Engineer: The target is a Sen15 domain-containing protein from blowflies (Calliphoridae), named for a subunit of the tRNA-splicing endonuclease. Our binder is an antibody Fv.

The target sequence, possibly a single domain, is: MKFLTVIDDFKKLGCNQQAQCAVACRIYLDLILDKKYSSVDKCYDNSLQLLFFKAENIEKKKFIILPSLIVQELDLDIVNKLKRKELNDGSFLLALCDTSSNILYYRLFED

The starting design is: VH: EVQLVQSGAEVKKPGESLKISCKGSGYTFTDYNMHWVRQAPGQRLEWMGSIDTDTGKPAYNQKFKDRFVFSLDTSVSTAYLQISSLKAEDTAVYYCARENLTGLDYWGQGTTVTVSS VL: DIQMTQSPSSVSASVGDRVTITCSASQGIYGLLNWYQQKPGKAPKLLIYHANNLQSGVPSRFSGSGSGTDFTLTISSLQPEDFATYYCQYIGFGPPTFGGGTKLEIK

This is the structural model for those sequences.
């Protein structure tokens, strides 16, 4: 698996904002290398302008994971639109990359 | 164990050409890109470019696009750096390095090139 | 292209000292910064990836921190084998670039 290919994949999906692509790359690597998810699919919704991951952990539990910078405002209306479009039994997680390059995960929405 | 083994030192005259090899072992060669990094005596590391080991497509630092050619022989898990029309300023150590998700995680031992009249 | 500036260019320290080395980027790089150690006559070795992640097999006395444009490498208790030159590297969008290096000399 090749680091520069991971960055390029986000650009090929249609995301042109370097900050979002960099944050998404950092979080993708954390999911694979540290959190050891069994699969992580890179996704981009053009109409919502939203990068996200469809992921499955080692226990086969499904997640929708939203990468974000901690200083960036989260538009919950856009996130709710994604939830309705990606009708899916998995949990929604917000993955925040803070200004010190730490990554924090928060569950969104109750089951 | 992952290893990158480079060809031996070269002493050349200006105008000559050379080809440095970098053989990878202990991993699937085509799963990781190969980078070339130059270090002139007493100088910083300088990124020359990379090659996609699966497709063979190179990406060059603009400074090195003219006289430097990256190539592969995947049947023997080997990357090559060819330098033509050698100049005195090409005197340096040339490293190959494997690109992993974390960065350049394994490096060859370096190939010392001396270009002098 | 992103330019990397390291400081200091050299530092002398004693075994057991805490040493910090800094690296500044010409623009925000979102933590896409690695640190390498290079001993004389040897190839570089990856120490820290993406600002603050310790590469496998690297002693825990090494740590990285920073954000935006400013990053540091810290050695918490200097050992004799830490005598080397240290390089930061941006690897992300556009060409990868190395800093000028910081030579660490052990007294």
């Amino acid at each position: 698996m090749k680091f520069l290919t991971v960055i390029d994949d986000f650009k090929k999906l249609g995301c042109n904002q370097q900050a979002q692509c960099a944050v998404a790359c950092r979080i993708y690597l954390d999911l694979i290398l540290d959190k050891k998810y069994s699969s992580v699919d890179k996704c981009y919704d053009n109409s919502l302008q939203l990068l996200f991951f469809k992921a499955e952990n080692i226990e086969k539990k499904k997640f929708i994971i939203l990468p974000s910078l901690i200083v960036q405002e989260l538009d919950l209306d856009i996130v709710n639109k994604l939830k309705r479009k990606e009708l899916n039994d998995g949990s929604f997680l917000l993955a925040l990359c803070d200004t010190s390059s730490n990554i924090l995960y928060y569950r969104l929405f109750e089951d | 164990e992952v290893q990158l083994v480079q060809s031996g030192a070269e002493v050349k005259k200006p105008g000559e050409s050379l080809k440095i090899s970098c053989k990878g072992s202990g991993y699937t060669f085509t799963d990781y890109n190969m980078h070339w990094v130059r270090q002139a005596p007493g100088q910083r590391l300088e990124w020359m470019g990379s090659i996609d080991t699966d497709t063979g497509k190179p990406a060059y630092n603009q400074k090195f696009k003219d006289r430097f050619v990256f190539s592969l022989d995947t049947s023997v898990s080997t990357a090559y750096l060819q330098i033509s029309s050698l100049k005195a300023e090409d005197t340096a150590v040339y490293y190959c390095a494997r690109e992993n998700l974390t960065g350049l995680d394994y490096w060859g031992q370096g190939t010392t090139v001396t270009v002098s009249s | 292209d992103i330019q990397m500036t390291q400081s200091p260019s050299s530092v002398s320290a004693s075994v057991g000292d805490r040493v910090t080395i800094t690296c500044s980027a010409s623009q925000g790089i979102y933590g896409l910064l690695n640190w390498y150690q290079q001993k004389p006559g040897k190839a570089p070795k990856l120490l820290i990836y993406h600002a603050n992640n310790l590469q496998s097999g690297v002693p825990s006395r090494f740590s990285g921190s920073g954000s935006g444009t400013d990053f540091t490498l810290t050695i918490s208790s200097l050992q004799p084998e830490d005598f080397a030159t240290y390089y930061c590297q941006y690897i992300g969008f556009g060409p990868p670039t190395f800093g000028g290096g910081t030579k660490l000399e052990i007294k």

Where does the antibody sit?

Analyst: On the target's N-terminal helices and a nearby loop. The heavy chain holds target Met1 through Leu4, while the light chain covers the helix around Ala22 and Arg26 and reaches the loop at Thr99 and Ser100. Numbering is sequential along each chain, without an antibody scheme. All structures and outcomes here are computed, and none has been confirmed by experiment.

Engineer: True or false: the light-chain His50Leu variant binds less tightly than the starting design.

Analyst: False; it is predicted to bind more tightly and becomes the working design. In CDR-L2, leucine keeps histidine's contacts with target Phe3, Arg26 and Leu29 and adds a backbone hydrogen bond to Arg26. Light-chain Tyr49 also gains contact with target Leu33. A nonpolar side chain probably suits this largely greasy patch better.

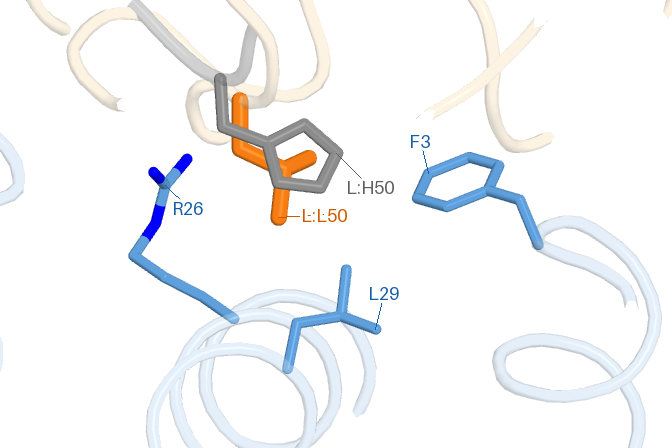
Light-chain His50Leu, with the old side chain gray, the new one orange, and target Phe3, Arg26 and Leu29 blue. Here and below, any dashes link polar atoms that lie close in one sampled model; the description keeps to bonds found in a majority of the models.

Engineer: Would light-chain Phe93Leu make a stronger or a weaker candidate?

Analyst: Weaker, by the prediction. This CDR-L3 phenylalanine rests against target Ile7, Lys11, Gln18 and Cys21. With leucine, no reliable binding arrangement emerges, so I can only infer that the broad ring is needed to span them.

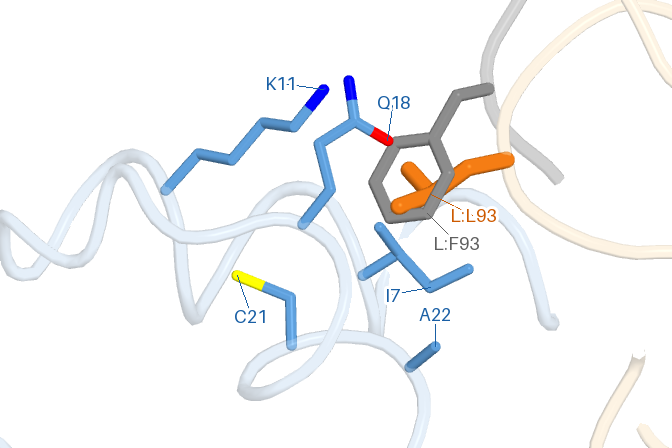
Light-chain Phe93Leu beside target Ile7, Lys11, Gln18, Cys21 and Ala22.

Engineer: What happens to binding with light-chain Tyr49Gln?

Analyst: It is expected to weaken. Although a framework residue, this tyrosine touches target Leu33. The glutamine variant cannot be placed with confidence; perhaps a polar amide covers that leucine poorly.

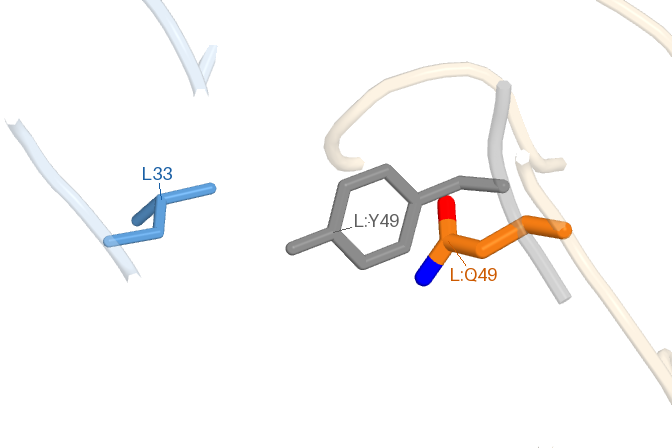
Light-chain Tyr49Gln beside target Leu33.

Engineer: Does heavy-chain Leu104Asp enhance affinity over the working design?

Analyst: No, predicted affinity is comparable, and leucine stays. Neither residue steadily contacts the target from this CDR-H3 position. Contacts elsewhere shuffle, apparently balancing out: target Phe3 and Leu33 each lose a light-chain partner and gain a heavy-chain one.

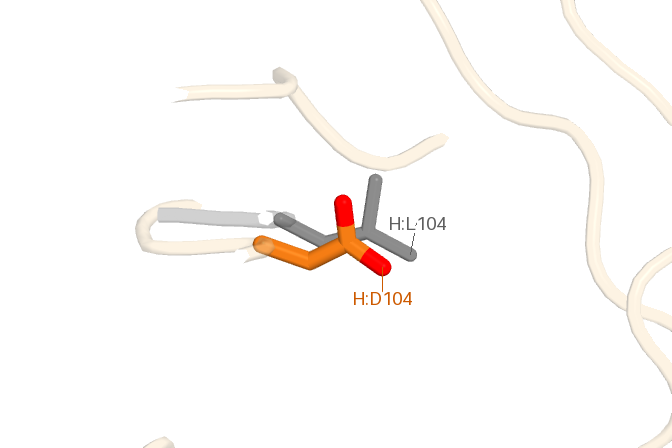
Heavy-chain Leu104Asp, with no target residue near enough to draw.

Engineer: Does light-chain Asn52Thr make the association less stable?

Analyst: Yes, the modelled association is less stable. This CDR-L2 asparagine hydrogen-bonds to target Asn102 and the backbone of Ser100 and Ser101. Threonine makes no lasting contact, and light-chain Leu50 loses its bond to target Arg26. The branched side chain probably lacks the amide's reach and geometry.

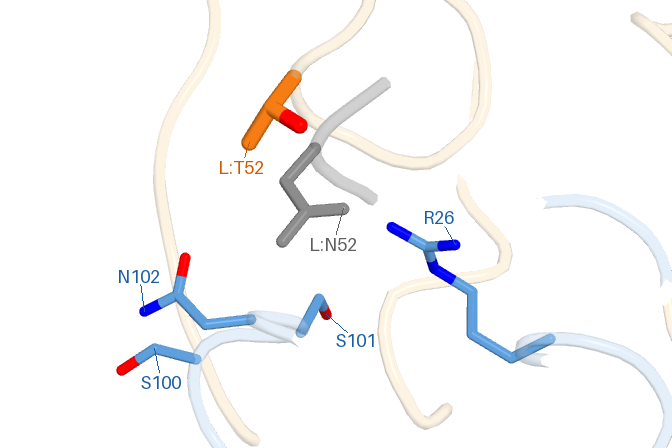
Light-chain Asn52Thr with target Arg26, Ser100, Ser101 and Asn102.

Engineer: True or false: light-chain Tyr30Arg binds less tightly than the working design.

Analyst: True, predicted binding is far weaker. The CDR-L1 tyrosine lies along target Gln18, Ala19 and Ala22, its backbone bonding to Arg26. Arginine leaves the complex's arrangement uncertain. A ring plausibly suits the flat alanine surface better than a flexible, charged chain, especially near a target arginine.

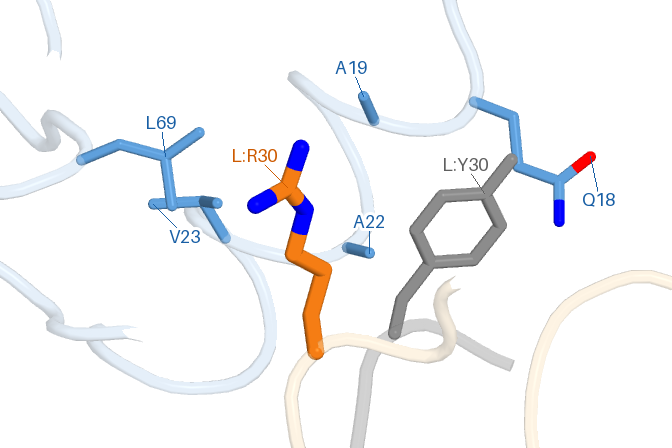
Light-chain Tyr30Arg with target Gln18, Ala19, Ala22, Val23 and Leu69.

Engineer: Would heavy-chain Leu101Tyr be a stronger or a weaker binder?

Analyst: Weaker, the prediction suggests. This CDR-H3 leucine nestles among target Met1, Leu29 and Leu33 and bonds to Met1 backbone to backbone. Tyrosine yields no trustworthy structure; its ring may be too bulky for that hydrophobic space.

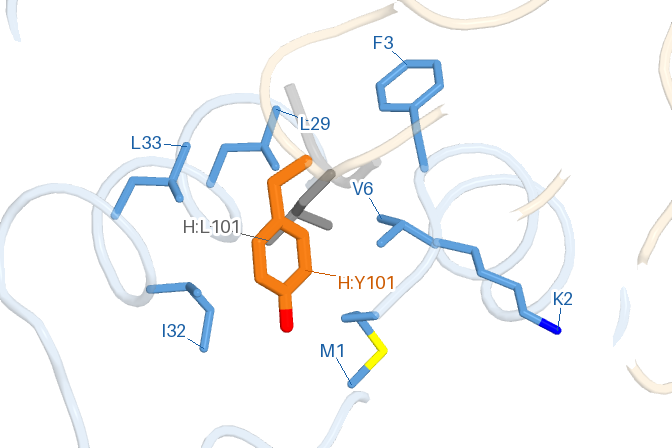
Heavy-chain Leu101Tyr among target Met1, Phe3, Leu29, Ile32 and Leu33.

Engineer: What happens if we go with light-chain Phe93Tyr?

Analyst: Computed binding gets weaker. Tyrosine still meets target Ile7, Lys11, Gln18 and Cys21, so its own contacts don't explain this. Elsewhere some contacts form, while others with target Phe3 and Leu33 disappear. The added hydroxyl may be costly to bury.

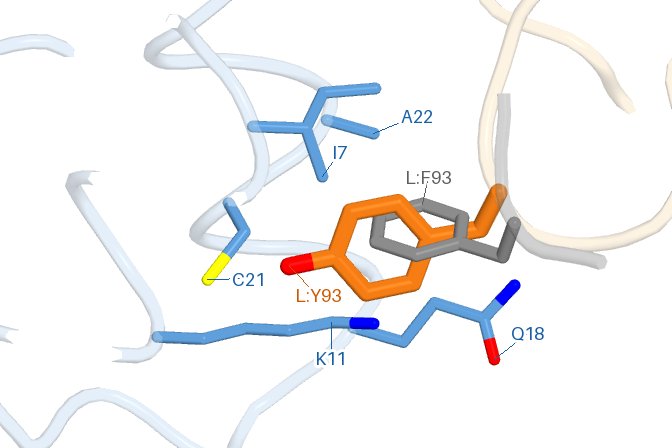
Light-chain Phe93Tyr beside target Ile7, Lys11, Gln18, Cys21 and Ala22.

Engineer: Does the heavy-chain Asn100Trp variant show enhanced affinity?

Analyst: No, predicted affinity is diminished. The asparagine's backbone bonds to that of target Phe3, whereas tryptophan only grazes Met1 and Phe3. Hydrogen bonds from heavy-chain Asn33 to target Lys2 and heavy-chain Leu101 to target Met1 also go. The bulk probably disturbs how CDR-H3 lines up with the target's N-terminus.

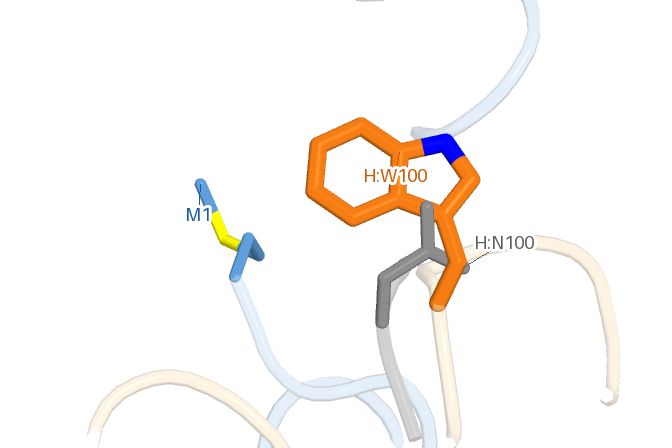
Heavy-chain Asn100Trp beside target Met1.

Engineer: Does light-chain Gly31Phe destabilize the association?

Analyst: No, it is predicted to be far more stable, and this substitution joins His50Leu in the working design. Glycine offers only a backbone hydrogen bond to target Arg26. Phenylalanine extends from CDR-L1 to target Ala22, Val23, Arg26, Cys97 and Ser101, apparently filling a vacant hollow between helix and strands. Light-chain Leu50 switches its backbone bond from target Arg26 to Ser101.

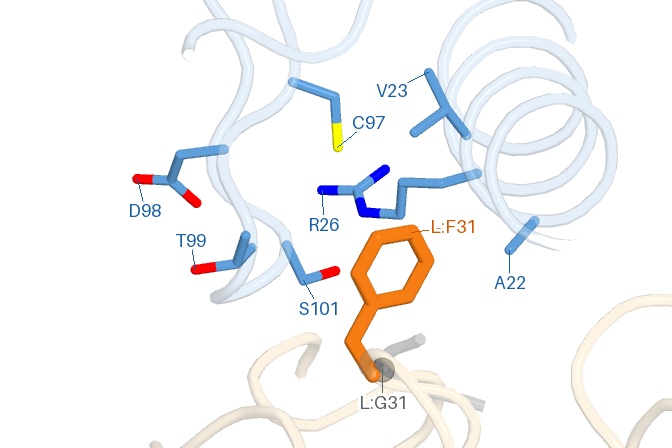
Light-chain Gly31Phe with target Ala22, Val23, Arg26, Cys97 and Ser101.

Engineer: True or false: light-chain Phe31Gln binds less tightly than this working design.

Analyst: True, as modelled. Glutamine bonds to the backbone of target Ala22 and leans on Arg26, but gives up Val23, Cys97 and Ser101. The hydrogen bond seemingly cannot repay the lost packing.

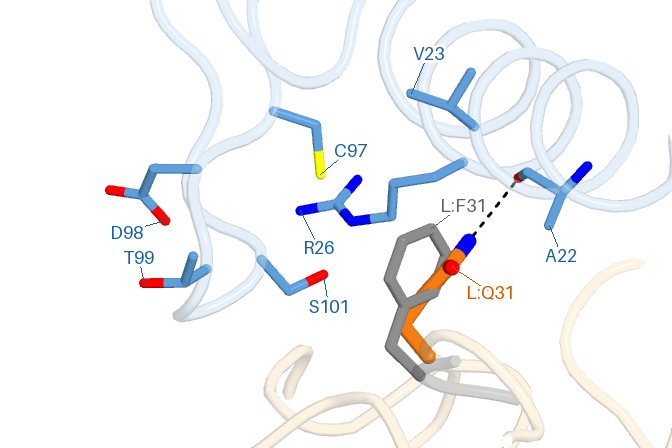
Light-chain Phe31Gln with target Ala22, Val23, Arg26, Cys97 and Ser101.

Engineer: And light-chain Phe31Asn: a stronger or a weaker candidate?

Analyst: Weaker in the prediction, so phenylalanine stays. Asparagine merely brushes target Ala22, Arg26 and Ser101, and light-chain Leu50 and Asn52 each lose a bond to target Ser101. This fits a hollow that prefers a large nonpolar group.

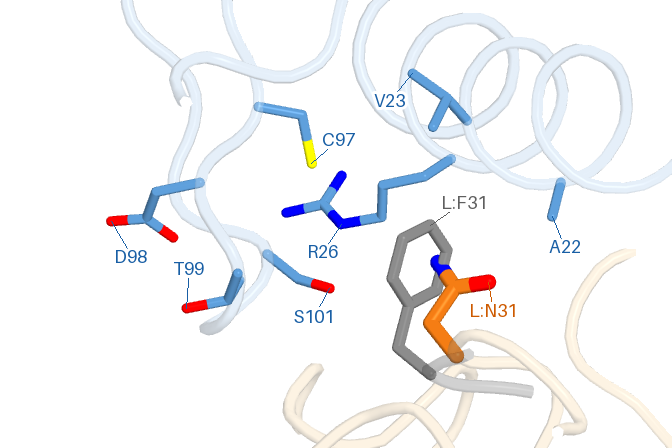
Light-chain Phe31Asn with target Ala22, Val23, Arg26, Cys97 and Ser101.

Engineer: What does heavy-chain Glu99Asp do to binding?

Analyst: Predicted binding is roughly unchanged, and glutamate stays. From CDR-H3, glutamate touches target Lys2 and Leu4 and bonds to the backbone of Phe3 and Leu4. The shorter aspartate still touches Leu4 but bonds to target Thr5 instead, while heavy-chain Asn100 and Leu101 lose their backbone bonds. New contacts, including some from the light chain, seem to offset the losses.

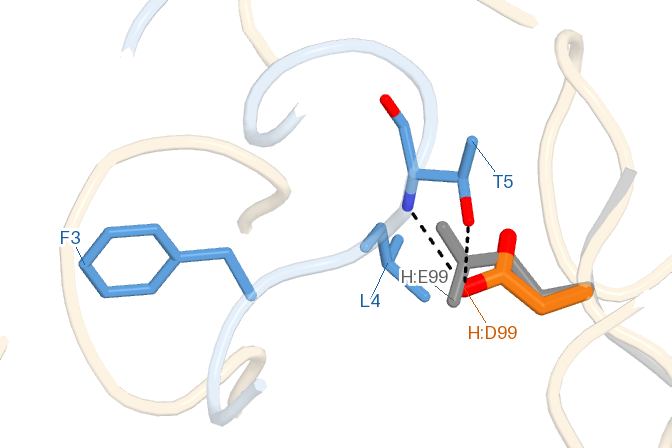
Heavy-chain Glu99Asp with target Phe3, Leu4 and Thr5, the old binder overlaid on the new pose.

Engineer: Does heavy-chain Tyr32Gly enhance affinity?

Analyst: Yes, computed affinity is enhanced, and the working design takes it on. Both residues only skim target Lys2 from CDR-H1. However, that lysine gains a backbone hydrogen bond from heavy-chain Thr30 and a salt bridge with heavy-chain Asp54. The benefit looks indirect: removing the ring may let the loops settle around the lysine.

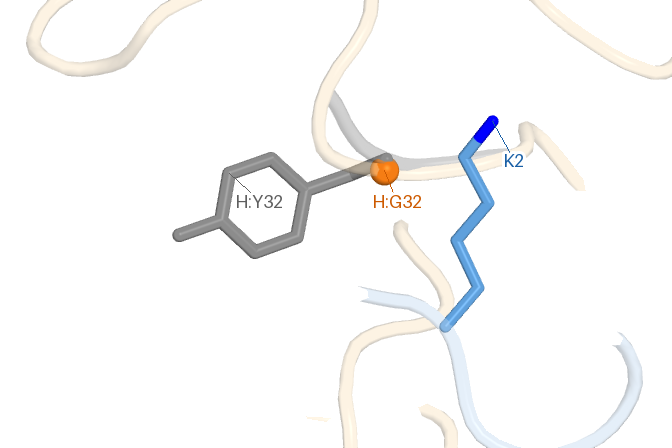
Heavy-chain Tyr32Gly beside target Lys2.

Engineer: Does heavy-chain Leu101Phe make the complex less stable?

Analyst: Yes, it is predicted to be less stable. Phenylalanine keeps the contacts with target Met1, Leu29 and Leu33 but loses Ile32, and light-chain Tyr49 loses target Leu29. Since tyrosine also does worse here, the likely problem is the ring's shape rather than just a hydroxyl.

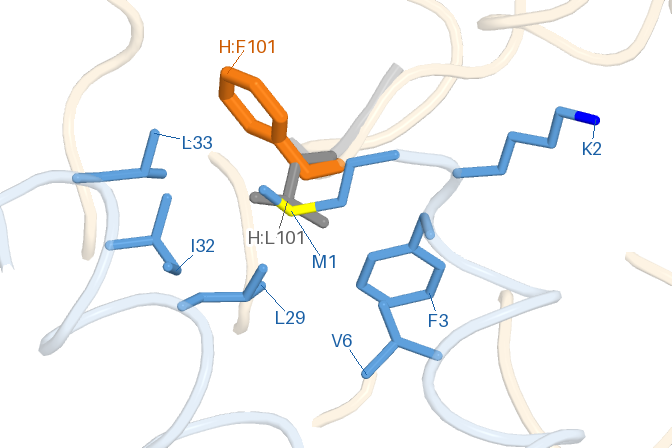
Heavy-chain Leu101Phe among target Met1, Phe3, Leu29, Ile32 and Leu33.

Engineer: True or false: the light-chain Leu50His reversion binds less tightly than the working design.

Analyst: True, much less tightly in the prediction. Histidine keeps target Phe3, Arg26 and the backbone bond to Ser101, but loses Leu29. Other packing slips too, including heavy-chain Leu101 against target Ile32. Leucine's advantage therefore persists alongside the later substitutions, probably through a better nonpolar fit.

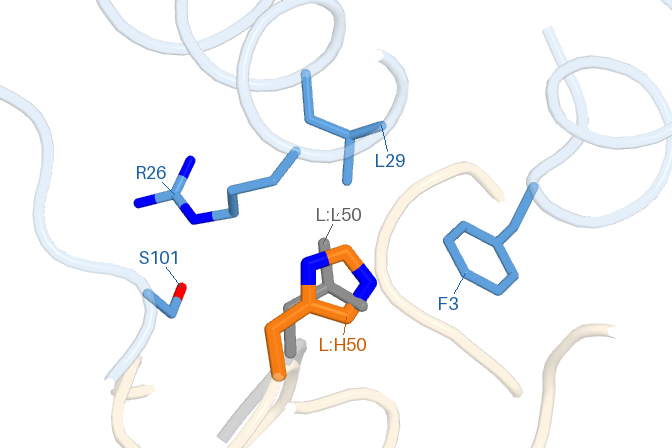
Light-chain Leu50His with target Phe3, Arg26, Leu29 and Ser101.

Engineer: Which design comes out best overall?

Analyst: The one combining light-chain His50Leu and Gly31Phe with heavy-chain Tyr32Gly. It is predicted to bind far better than the start, with a confidently modelled interface.

Its sequence is: VH: EVQLVQSGAEVKKPGESLKISCKGSGYTFTDGNMHWVRQAPGQRLEWMGSIDTDTGKPAYNQKFKDRFVFSLDTSVSTAYLQISSLKAEDTAVYYCARENLTGLDYWGQGTTVTVSS VL: DIQMTQSPSSVSASVGDRVTITCSASQGIYFLLNWYQQKPGKAPKLLIYLANNLQSGVPSRFSGSGSGTDFTLTISSLQPEDFATYYCQYIGFGPPTFGGGTKLEIK

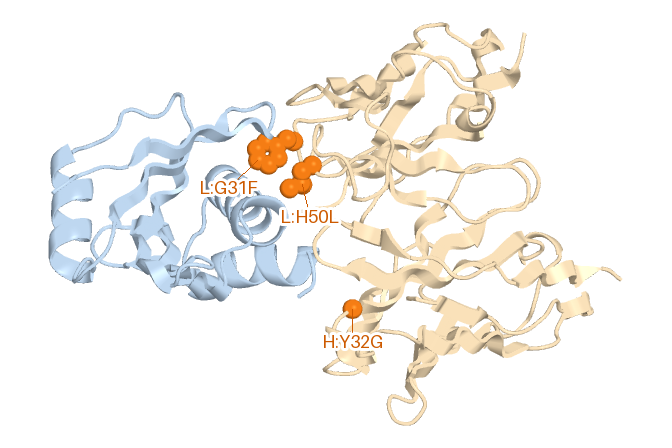
The whole final complex, target pale blue and binder pale orange, with side chains that differ from the start as orange spheres.

Engineer: So what does this target want from a binder?

Analyst: The predictions favor well-fitted hydrophobic side chains across its helices. On the light chain, that means phenylalanine at 31 between target helix and strands, leucine at 50 against target Phe3 and Leu29, tyrosines at 30 and 49, and phenylalanine at 93. Heavy-chain 101 prefers leucine to either ring tried.

They also favor polar anchors: light-chain Asn52 at the target's Ser100 loop, heavy-chain Asp52 and Asp54 around target Lys2, and either acid at heavy-chain 99. Glycine at heavy-chain 32 appears to help its neighbors engage.

They disfavor bulky rings at heavy-chain 100 and 101 and, on the light chain, arginine at 30, amides at 31 or 49, and histidine at 50. Even modest light-chain changes, such as threonine at 52 or leucine or tyrosine at 93, weaken predicted binding.